The target is the PDZ domain of human TIAM2, a Rho guanine nucleotide exchange factor.

Target sequence: DVQLTKTGSVCDFGFAVTAQVDERQHLSRIFISDVLPDGLAYGEGLRKGNEIMTLNGEAVSDLDLKQMEALFSEKSVGLTLIARPPD

Starting nanobody binder, numbered straight along the chain rather than by an antibody scheme: QVQLQESGGGLVQPGGSLRLSCAASGLSISRADLSWYRQAPGKERELVATTYYIGGSTQYADSVKGRFTISRDNAKNTVSLQMNSLKPEDTAVYYCNLLYPRRGLSYEYWGQGTQVTVSS

Predicted starting complex, target first:
């Protein structure tokens, strides 16, 4: 698991994602689309192209768009995720 | 909800032209990046062309530069791909792709594809 926590002057997790939405309007797959080289996520080993399998213990397929927006909002302080490299 | 519908594919002789269209419903494309991808049998899906909403710039794969033109019509909520000087190598299923950006989180939508076949 990768744990990201914003502390002190750190105000973001330092990565961006693209969430694929299927024809039923459900989340299907989430990929890291960018990682800041001096950011928190990079320091924990996350890289562009990694696929996110879970967020805060929830499988990606169990999340809706509102939950996704909340997890990636400015108010979010901690994020636990499981990611894997591209195939 | 959000749907992308491609049209305009078909069979065409080498040197011919086709115009693909992708109609979006469920959201406005005015703030979206739009792309065409293609996938030939036994090959990986590859990017063909992109039109970005910020700045209005376009980007093309080297194999199609000068022959293909991507354009968007925000009023009609469509993106098009004009394909000229078609070659057998352009034979593939062409997919419309919409990337709807948000801060740190973008949503990506795919169409179901339209077949383009270039053969004599």
């Amino acid at each position: 698991d990768v744990q990201l926590t914003k502390t002190g002057s750190v105000c973001d997790f330092g990565f961006a994602v693209t969430a694929q939405v299927d024809e039923r309007q459900h989340l299907s797959r989430i990929f890291i689309s960018d990682v800041l080289p001096d950011g928190l996520a990079y320091g924990e080993g996350l890289r562009k192209g990694n696929e996110i399998m879970t967020l805060n213990g929830e499988a990606v397929s169990d999340l809706d768009l509102k939950q996704m927006e909340a997890l990636f909002s400015e108010k979010s302080v901690g994020l636990t995720l499981i990611a894997r490299p591209p195939d | 909800q959000v749907q992308l519908q491609e049209s305009g594919g078909g069979l065409v002789q080498p040197g011919g032209s086709l115009r693909l269209s992708c109609a979006a419903s469920g959201l406005s494309i005015s703030r979206a990046d739009l792309s065409w991808y293609r996938q030939a049998p036994g090959k990986e899906r590859e990017l063909v062309a992109t039109t970005y909403y910020i700045g209005g710039s376009t980007q093309y794969a080297d194999s199609v530069k000068g022959r293909f033109t991507i354009s968007r019509d925000n009023a009609k909520n469509t993106v098009s791909l004009q394909m000229n000087s078609l070659k057998p190598e352009d034979t593939a299923v062409y997919y419309c792709n919409l990337l709807y950006p948000r801060r740190g989180l973008s949503y990506e939508y795919w169409g179901q594809g339209t077949q383009v076949t270039v053969s004599s």

Every structure and every outcome described here is computed, not measured; no experiment has yet checked any of these effects.

The first step tries Y109S, near the end of the binder's CDR3. Predicted binding is weaker, so the starting design remains the running best. There, the binder's Tyr109 lies against Val21, on a strand of the target. With Ser109 the model does not settle on a trustworthy placement, so its new contacts cannot be read. A likely reason is that serine is too small and polar to replace an aromatic ring beside valine.

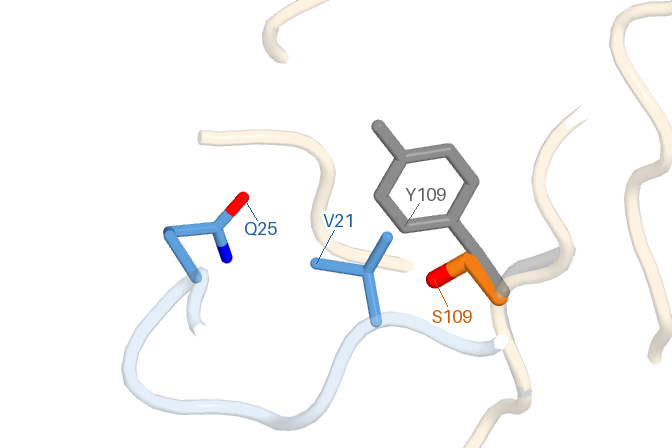
Y109S, with the old side chain in gray, the new one in orange and the target's Val21 and Gln25 in blue; the variant is laid onto the earlier design's pose. Here and below, any dashes link polar atoms that lie close in one sampled model; some don't hold up in repeat predictions, and the text doesn't count them.

The next step places G104R in the middle of CDR3. The substitution is predicted to be helpful, and it is carried forward. Gly104 has no side chain to offer and meets the target only through a backbone hydrogen bond with Val17. Arg104 keeps that bond and adds a salt bridge with the target's Asp12, while the neighboring Leu105 of the binder now also touches Phe72 on the target's helix. The gain plausibly comes from placing a positive charge near an acidic residue.

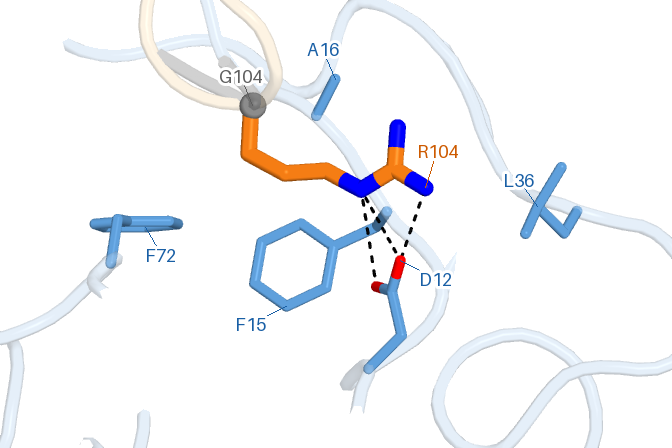
G104R, shown with the target's Asp12, Ala16 and Phe72.

One position along, L105V trims a CDR3 side chain slightly. The modelled interaction gets much stronger, and Val105 joins the running best. Leu105 packs against the target's Val17, Met68, Glu69 and Phe72; Val105 gives up Glu69 but holds the other three. The binder's Tyr107, meanwhile, picks up Leu27 and Met68 on the target. Perhaps the smaller hydrophobic side chain fits this spot better, though these modest changes do not fully account for so large a gain.

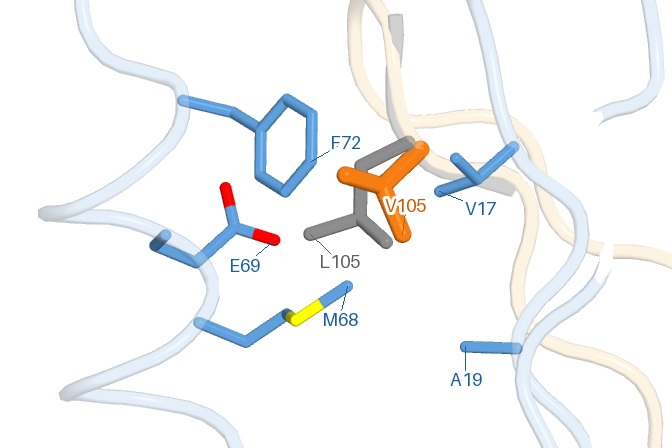
L105V, shown with the target's Val17, Met68, Glu69 and Phe72.

R104P then replaces the new arginine with proline. This is inferior by the score, and Arg104 stays. In the running best, Arg104 pairs with the target's Asp12, touches Ala16 and shares a backbone hydrogen bond with Val17. Pro104 keeps the backbone bond and leans on Phe72, but it has no charge to offer Asp12. The binder's Arg103 forms a salt bridge with the target's Asp34 instead, and Tyr107 loses Leu27. Losing the charge pair at Asp12 is the likeliest cost, one the new salt bridge apparently does not repay.

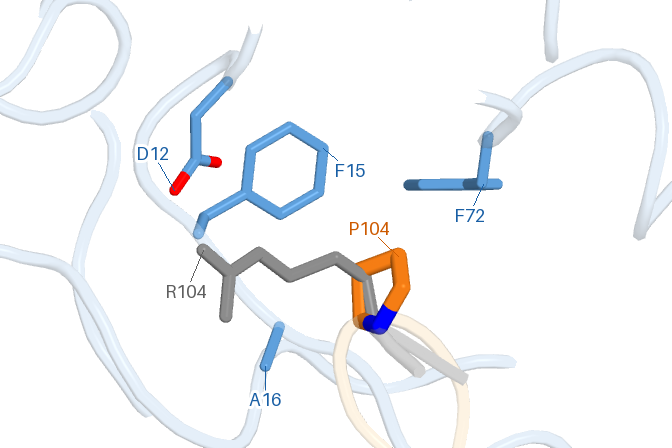
R104P, shown with the target's Asp12, Ala16 and Phe72.

Y109S returns, now on the improved background. Here it is predicted to be severely damaging, and the running best is unchanged. Tyr109 packs on the target's Val21, whereas Ser109 only grazes it. Contacts elsewhere in the binder slip too: Arg104 leaves Ala16 and Tyr107 leaves Met68. As before, the simplest inference is that serine has too little hydrophobic surface for this place.

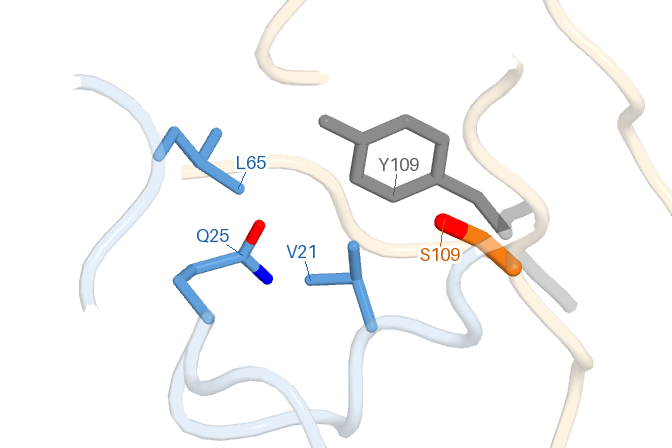
Y109S on the later background, shown with the target's Val21, Gln25 and Leu65.

The following step makes four substitutions in CDR3 together: R102Y, S106R, Y107L and Y109W. Predicted binding is far weaker, and none is kept. Arg102 had a salt bridge with the target's Glu69; Tyr102 merely packs there. Arg106 preserves the backbone hydrogen bonds that Ser106 makes with Val17 and Ala19. Leu107 retains Val21 and Leu65 but loses Tyr107's contacts with Ala19, Leu27, Met68 and Glu69, including a hydrogen bond to Glu69. Trp109 still covers Val21 and adds a hydrogen bond to Gln25. Arg104, although unchanged, drops its links to Asp12, Ala16 and Val17 and rests on Glu74. Lost charge pairing and lost packing may both matter, but the step cannot say which substitution does the harm.

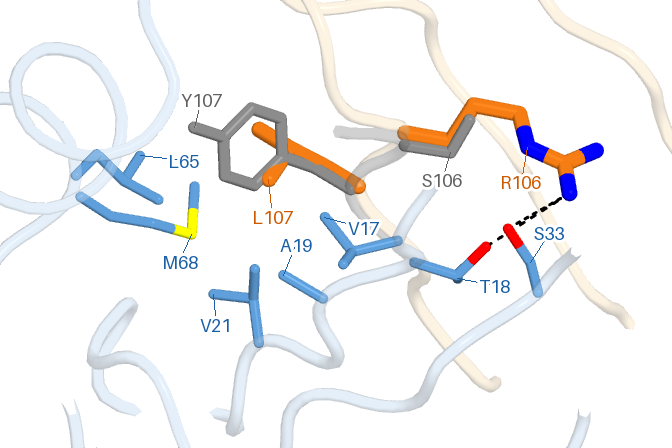
Y107L and S106R, shown with target residues including Val17, Ala19, Val21, Leu65 and Met68.

Y109I tests a side chain that is hydrophobic but not aromatic. It too is predicted to be harmful, and Tyr109 remains. Ile109 only brushes the target's Val21. At the binder's framework end, Gln1 loses Gln25, and Val2 exchanges its backbone hydrogen bond to Gln25 for packing there and a backbone bond with Glu23; Trp110 gains Gln20, while Arg104 loses Ala16. Since isoleucine is greasy yet still falls short, the breadth of tyrosine's ring may be what counts.

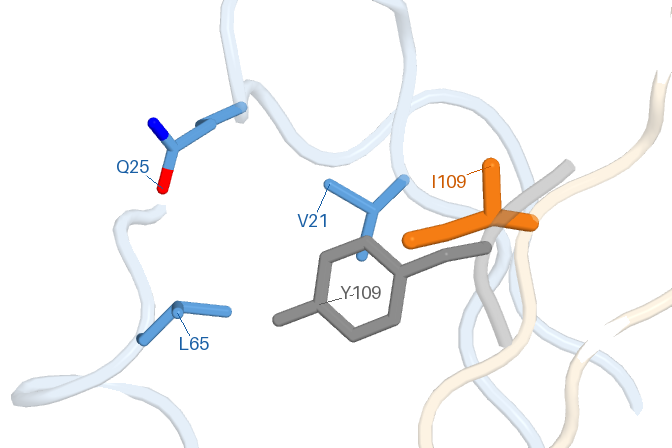
Y109I, shown with the target's Val21, Gln25 and Leu65.

Another combined step changes R102H, R103E, Y107K and E108H, all in CDR3. The result is much inferior by the score, and the running best stands. Before the change, Arg102 pairs with the target's Glu69, Tyr107 packs across Ala19, Val21, Leu27, Leu65 and Met68 and hydrogen-bonds to Glu69, and Glu108 contacts Thr18 and Gln20 while its backbone bonds with Ala19 and Val21. Arg103 has no lasting contact. Afterwards, no altered residue has a placement worth trusting. Putting a charged lysine where an aromatic ring met hydrophobic residues is a plausible problem, but the effects cannot be separated.

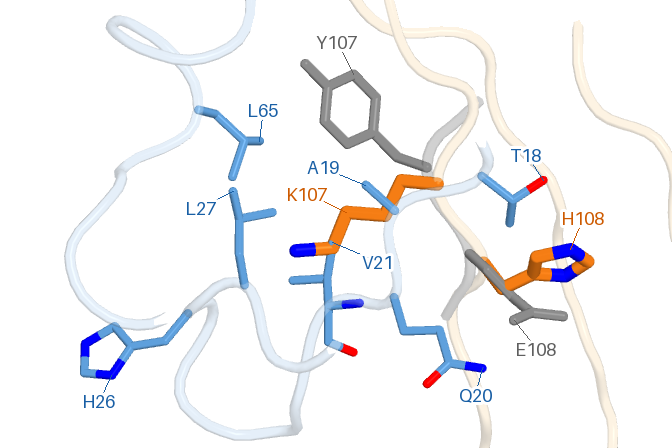
Y107K and E108H, laid onto the earlier design's pose, with target residues including Thr18, Gln20, Val21 and Leu65.

The next set spreads across the loops: R31K in CDR1, I54V in CDR2, and R103Y and Y107F in CDR3. Together they are predicted to be advantageous, and all four are carried forward. Positions 31 and 54 have no steady target contact before or after. Tyr103 now packs on the target's Ser73 and Glu74, where Arg103 held nothing firmly. Phe107 gives up the hydrogen bond to Glu69 but keeps all of Tyr107's packing, and Arg104 trades Ala16 for Phe72. The new aromatic contact at 103 is a reasonable explanation, though this step alone cannot assign the credit.

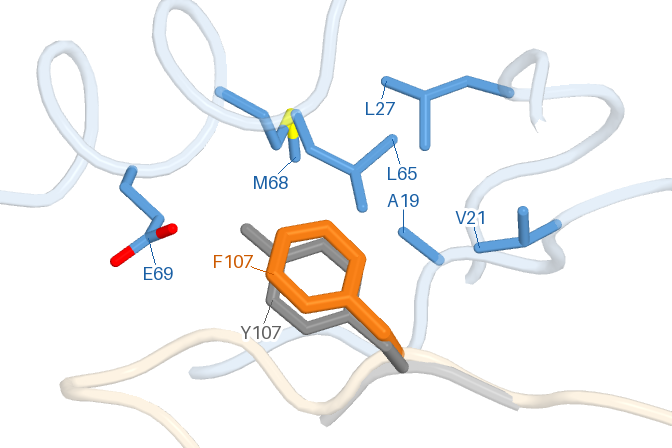
Y107F, shown with the target's Ala19, Val21, Leu27, Leu65, Met68 and Glu69.

S106A removes a single hydroxyl from CDR3. The modelled interaction gets weaker, and Ser106 stays. The backbone hydrogen bonds with the target's Val17 and Ala19 survive, as they should when only the side chain changes. Nearby, the binder's Tyr103 swaps Glu74 for Glu69, and Phe107 lets go of Glu69. These small shifts do not clearly explain the loss; the missing polar group may contribute.

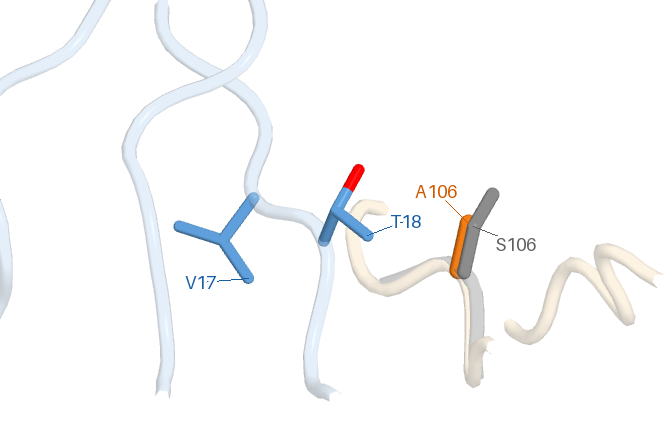
S106A, shown with the target's Val17 and Thr18.

V105A shortens the side chain that L105V introduced. Predicted binding drops sharply, and Val105 is retained. Valine packs on the target's Val17, Met68 and Phe72; alanine reaches only Phe72. The natural inference is that alanine is too small to fill this hydrophobic spot.

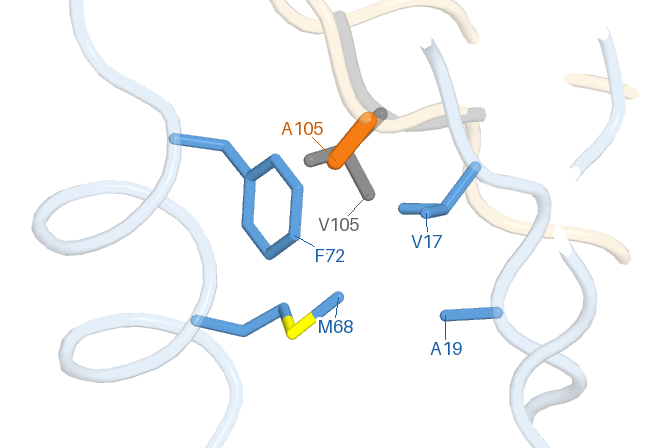
V105A, shown with the target's Val17, Ala19, Met68 and Phe72.

Y103R puts the starting design's arginine back at 103 while leaving everything else alone. It is predicted to be harmful, so Tyr103 remains. The tyrosine packs on the target's Ser73 and Glu74; Arg103 just skims Phe72 and Ser73. Despite the acidic residue nearby, the model shows no salt bridge here, and tyrosine's aromatic surface seems the better match.

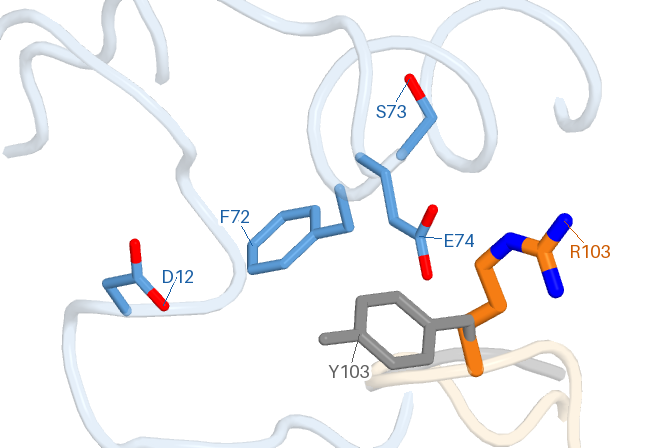
Y103R, shown with the target's Asp12, Phe72, Ser73 and Glu74.

A mixed step combines K31R in CDR1 with Y100E, R102G and V105L in CDR3. The set is inferior by the score and is dropped. Residues 31 and 100 touch nothing steadily in either version. Gly102 forfeits Arg102's packing and salt bridge with the target's Glu69. Leu105 keeps Val17, Met68 and Phe72 and regains Glu69, yet Arg104 loses Phe72 and Phe107 loses Met68. Removing the positive charge opposite Glu69 is a likely contributor, but the bulkier residue at 105 could be another.

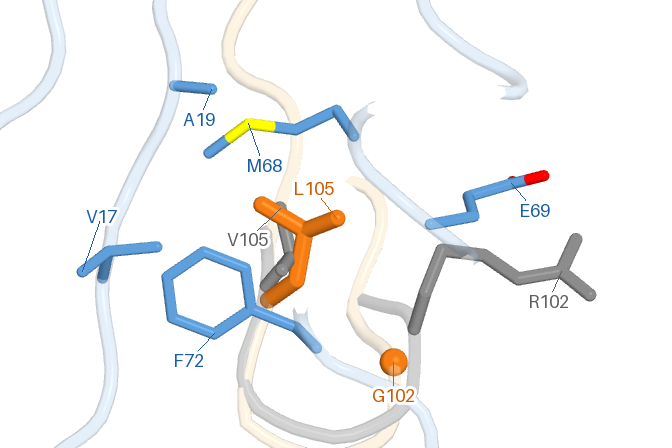
V105L and R102G, shown with the target's Val17, Ala19, Met68, Glu69 and Phe72.

L99P falls near the start of CDR3. It is predicted to be highly damaging, and Leu99 is kept. The direct loss is tiny, because Leu99 scarcely reaches the target's Thr18 and Pro99 does not reach it at all. Elsewhere Arg102 stops packing on Glu69, Tyr103 leaves Ser73, and the framework's Gln112 gains Glu23. Contacts alone do not explain so large a drop; proline's rigidity may disturb the loop that carries the other residues.

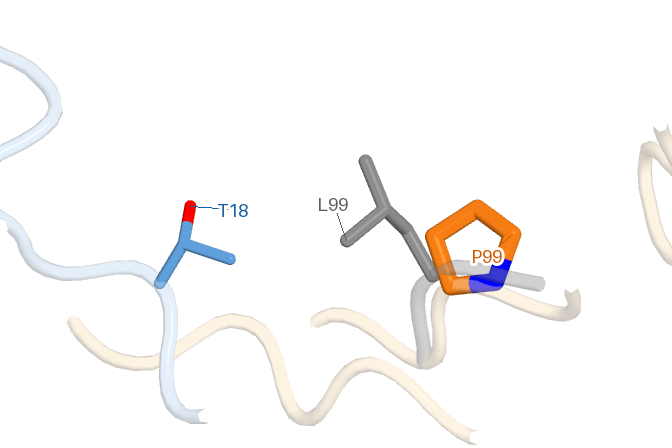
L99P, shown with the target's Thr18.

V105T keeps roughly the size of valine but adds a hydroxyl. Even so, the modelled interaction becomes far weaker, and Val105 holds its place. Thr105 still packs on the target's Val17 and Met68 but loses Phe72. Polarity, rather than size, is the probable fault in this hydrophobic setting.

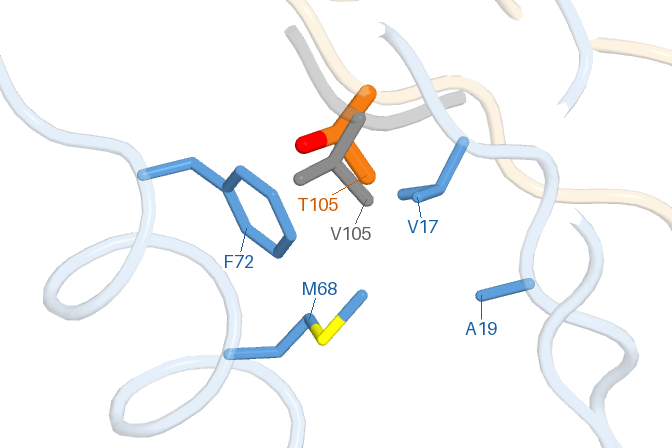
V105T, shown with the target's Val17, Ala19, Met68 and Phe72.

F107Y restores the starting tyrosine at 107 by itself. Predicted binding is weaker, and Phe107 stays. Tyr107 recovers the hydrogen bond to the target's Glu69 but loses Leu65, while its packing on Ala19, Val21, Leu27, Met68 and Glu69 persists. One polar contact apparently does not make up for a less favorable fit among mostly hydrophobic neighbors.

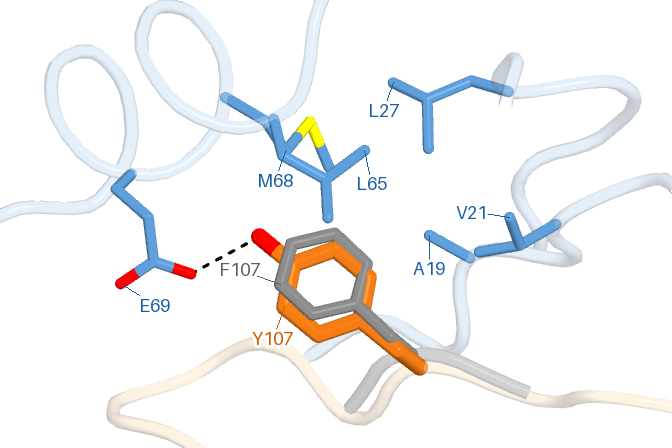
F107Y, shown with the target's Ala19, Val21, Leu27, Leu65, Met68 and Glu69.

F107N goes further at the same position, exchanging the ring for a small polar side chain. It is predicted to be severely harmful, and the running best does not move. All of Phe107's packing is put at risk, and the model offers no reliable placement for Asn107. Asparagine plausibly lacks both the size and the hydrophobic character this pocket calls for.

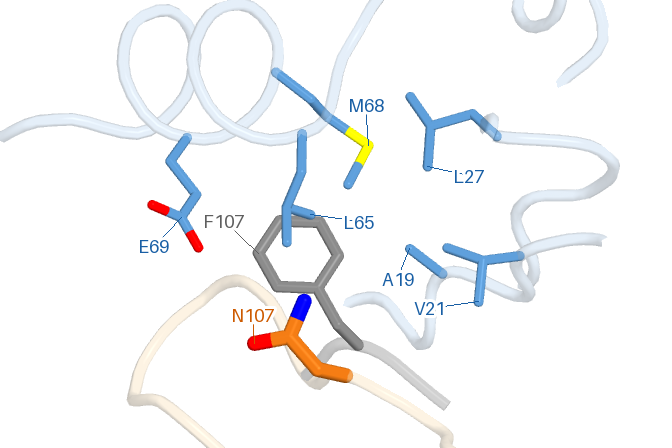
F107N, shown with the target's Ala19, Val21, Leu27, Leu65, Met68 and Glu69.

E108R reverses a charge in CDR3. The outcome is much worse by the score, and Glu108 is retained. Glu108 packs on the target's Thr18 and Gln20, hydrogen-bonds to Gln20, and shares backbone bonds with Ala19 and Val21. With Arg108 the whole binding pose shifts: this residue now makes a backbone bond with Val17 and a salt bridge with Asp34. The arginine probably favors that acidic partner, at the expense of the original arrangement.

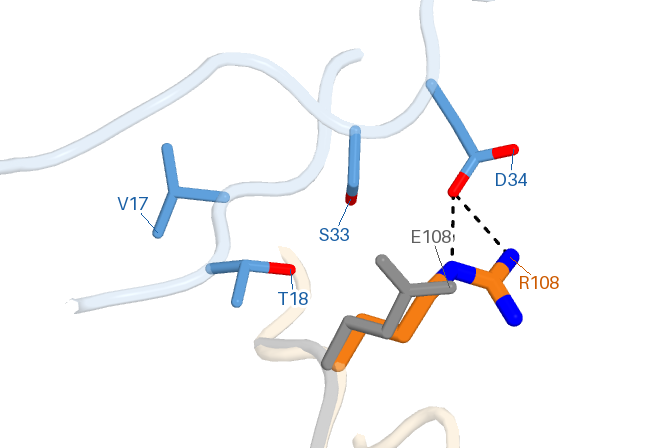
E108R, with the old binder laid onto the new pose and the target's Val17, Thr18, Ser33 and Asp34 drawn.

Another CDR3 set joins R102N, R104I, S106N and Y109A. It is predicted to be strongly damaging, and the running best is unchanged. At stake are Arg102's salt bridge with the target's Glu69, Arg104's with Asp12, the backbone bonds of Arg104 and Ser106 along the strand, and Tyr109's packing on Val21. None of the new residues is placed with confidence. Losing two positive charges and an aromatic ring at once is a sensible explanation, but the blame cannot be divided.

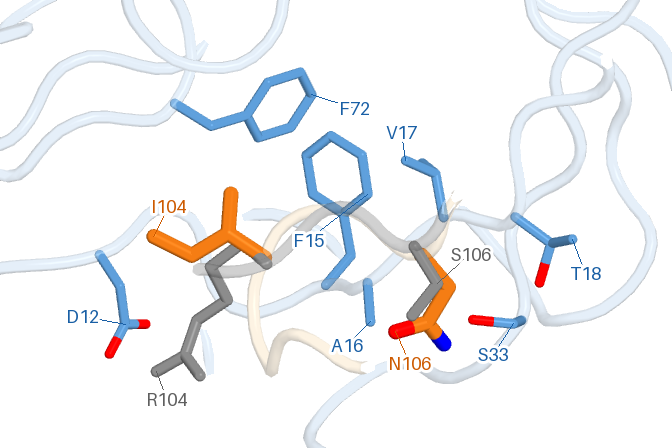
R104I and S106N, shown with target residues including Asp12, Ala16, Val17 and Phe72.

The overall best is therefore the design reached with R31K, I54V, R103Y and Y107F, built on G104R and L105V. It is predicted to bind far more strongly than the starting nanobody.

Final binder sequence: QVQLQESGGGLVQPGGSLRLSCAASGLSISKADLSWYRQAPGKERELVATTYYVGGSTQYADSVKGRFTISRDNAKNTVSLQMNSLKPEDTAVYYCNLLYPRYRVSFEYWGQGTQVTVSS

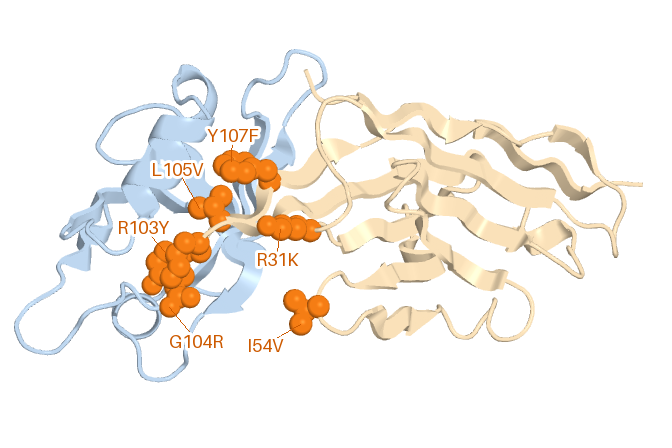
The whole final complex, with the target in pale blue, the binder in pale orange and the side chains that differ from the start as orange spheres.

What this target wants, as far as the predictions show, is a CDR3 that runs along its strand from Val17 to Val21, sharing backbone hydrogen bonds, while its side chains reach the neighboring helix and loops. Position 107 favors a large aromatic, with phenylalanine ahead of tyrosine and asparagine far behind. Position 105 favors valine: leucine does less well, and alanine and threonine much less. Position 109 favors tyrosine over serine or isoleucine. Position 104 favors arginine, near the target's Asp12, over glycine or proline. Arginine at 102 looks useful opposite Glu69, but its replacements were only tried alongside other changes, so that lesson is tentative. Tyrosine beats arginine at 103, serine modestly suits 106 better than alanine, and glutamate at 108 should not become arginine. The predictions also advise against proline at 99 or 104, and against small or polar side chains where the binder meets the hydrophobic surface. The framework contacts made by Gln1, Val2 and Gln112 were never varied, so their importance remains open.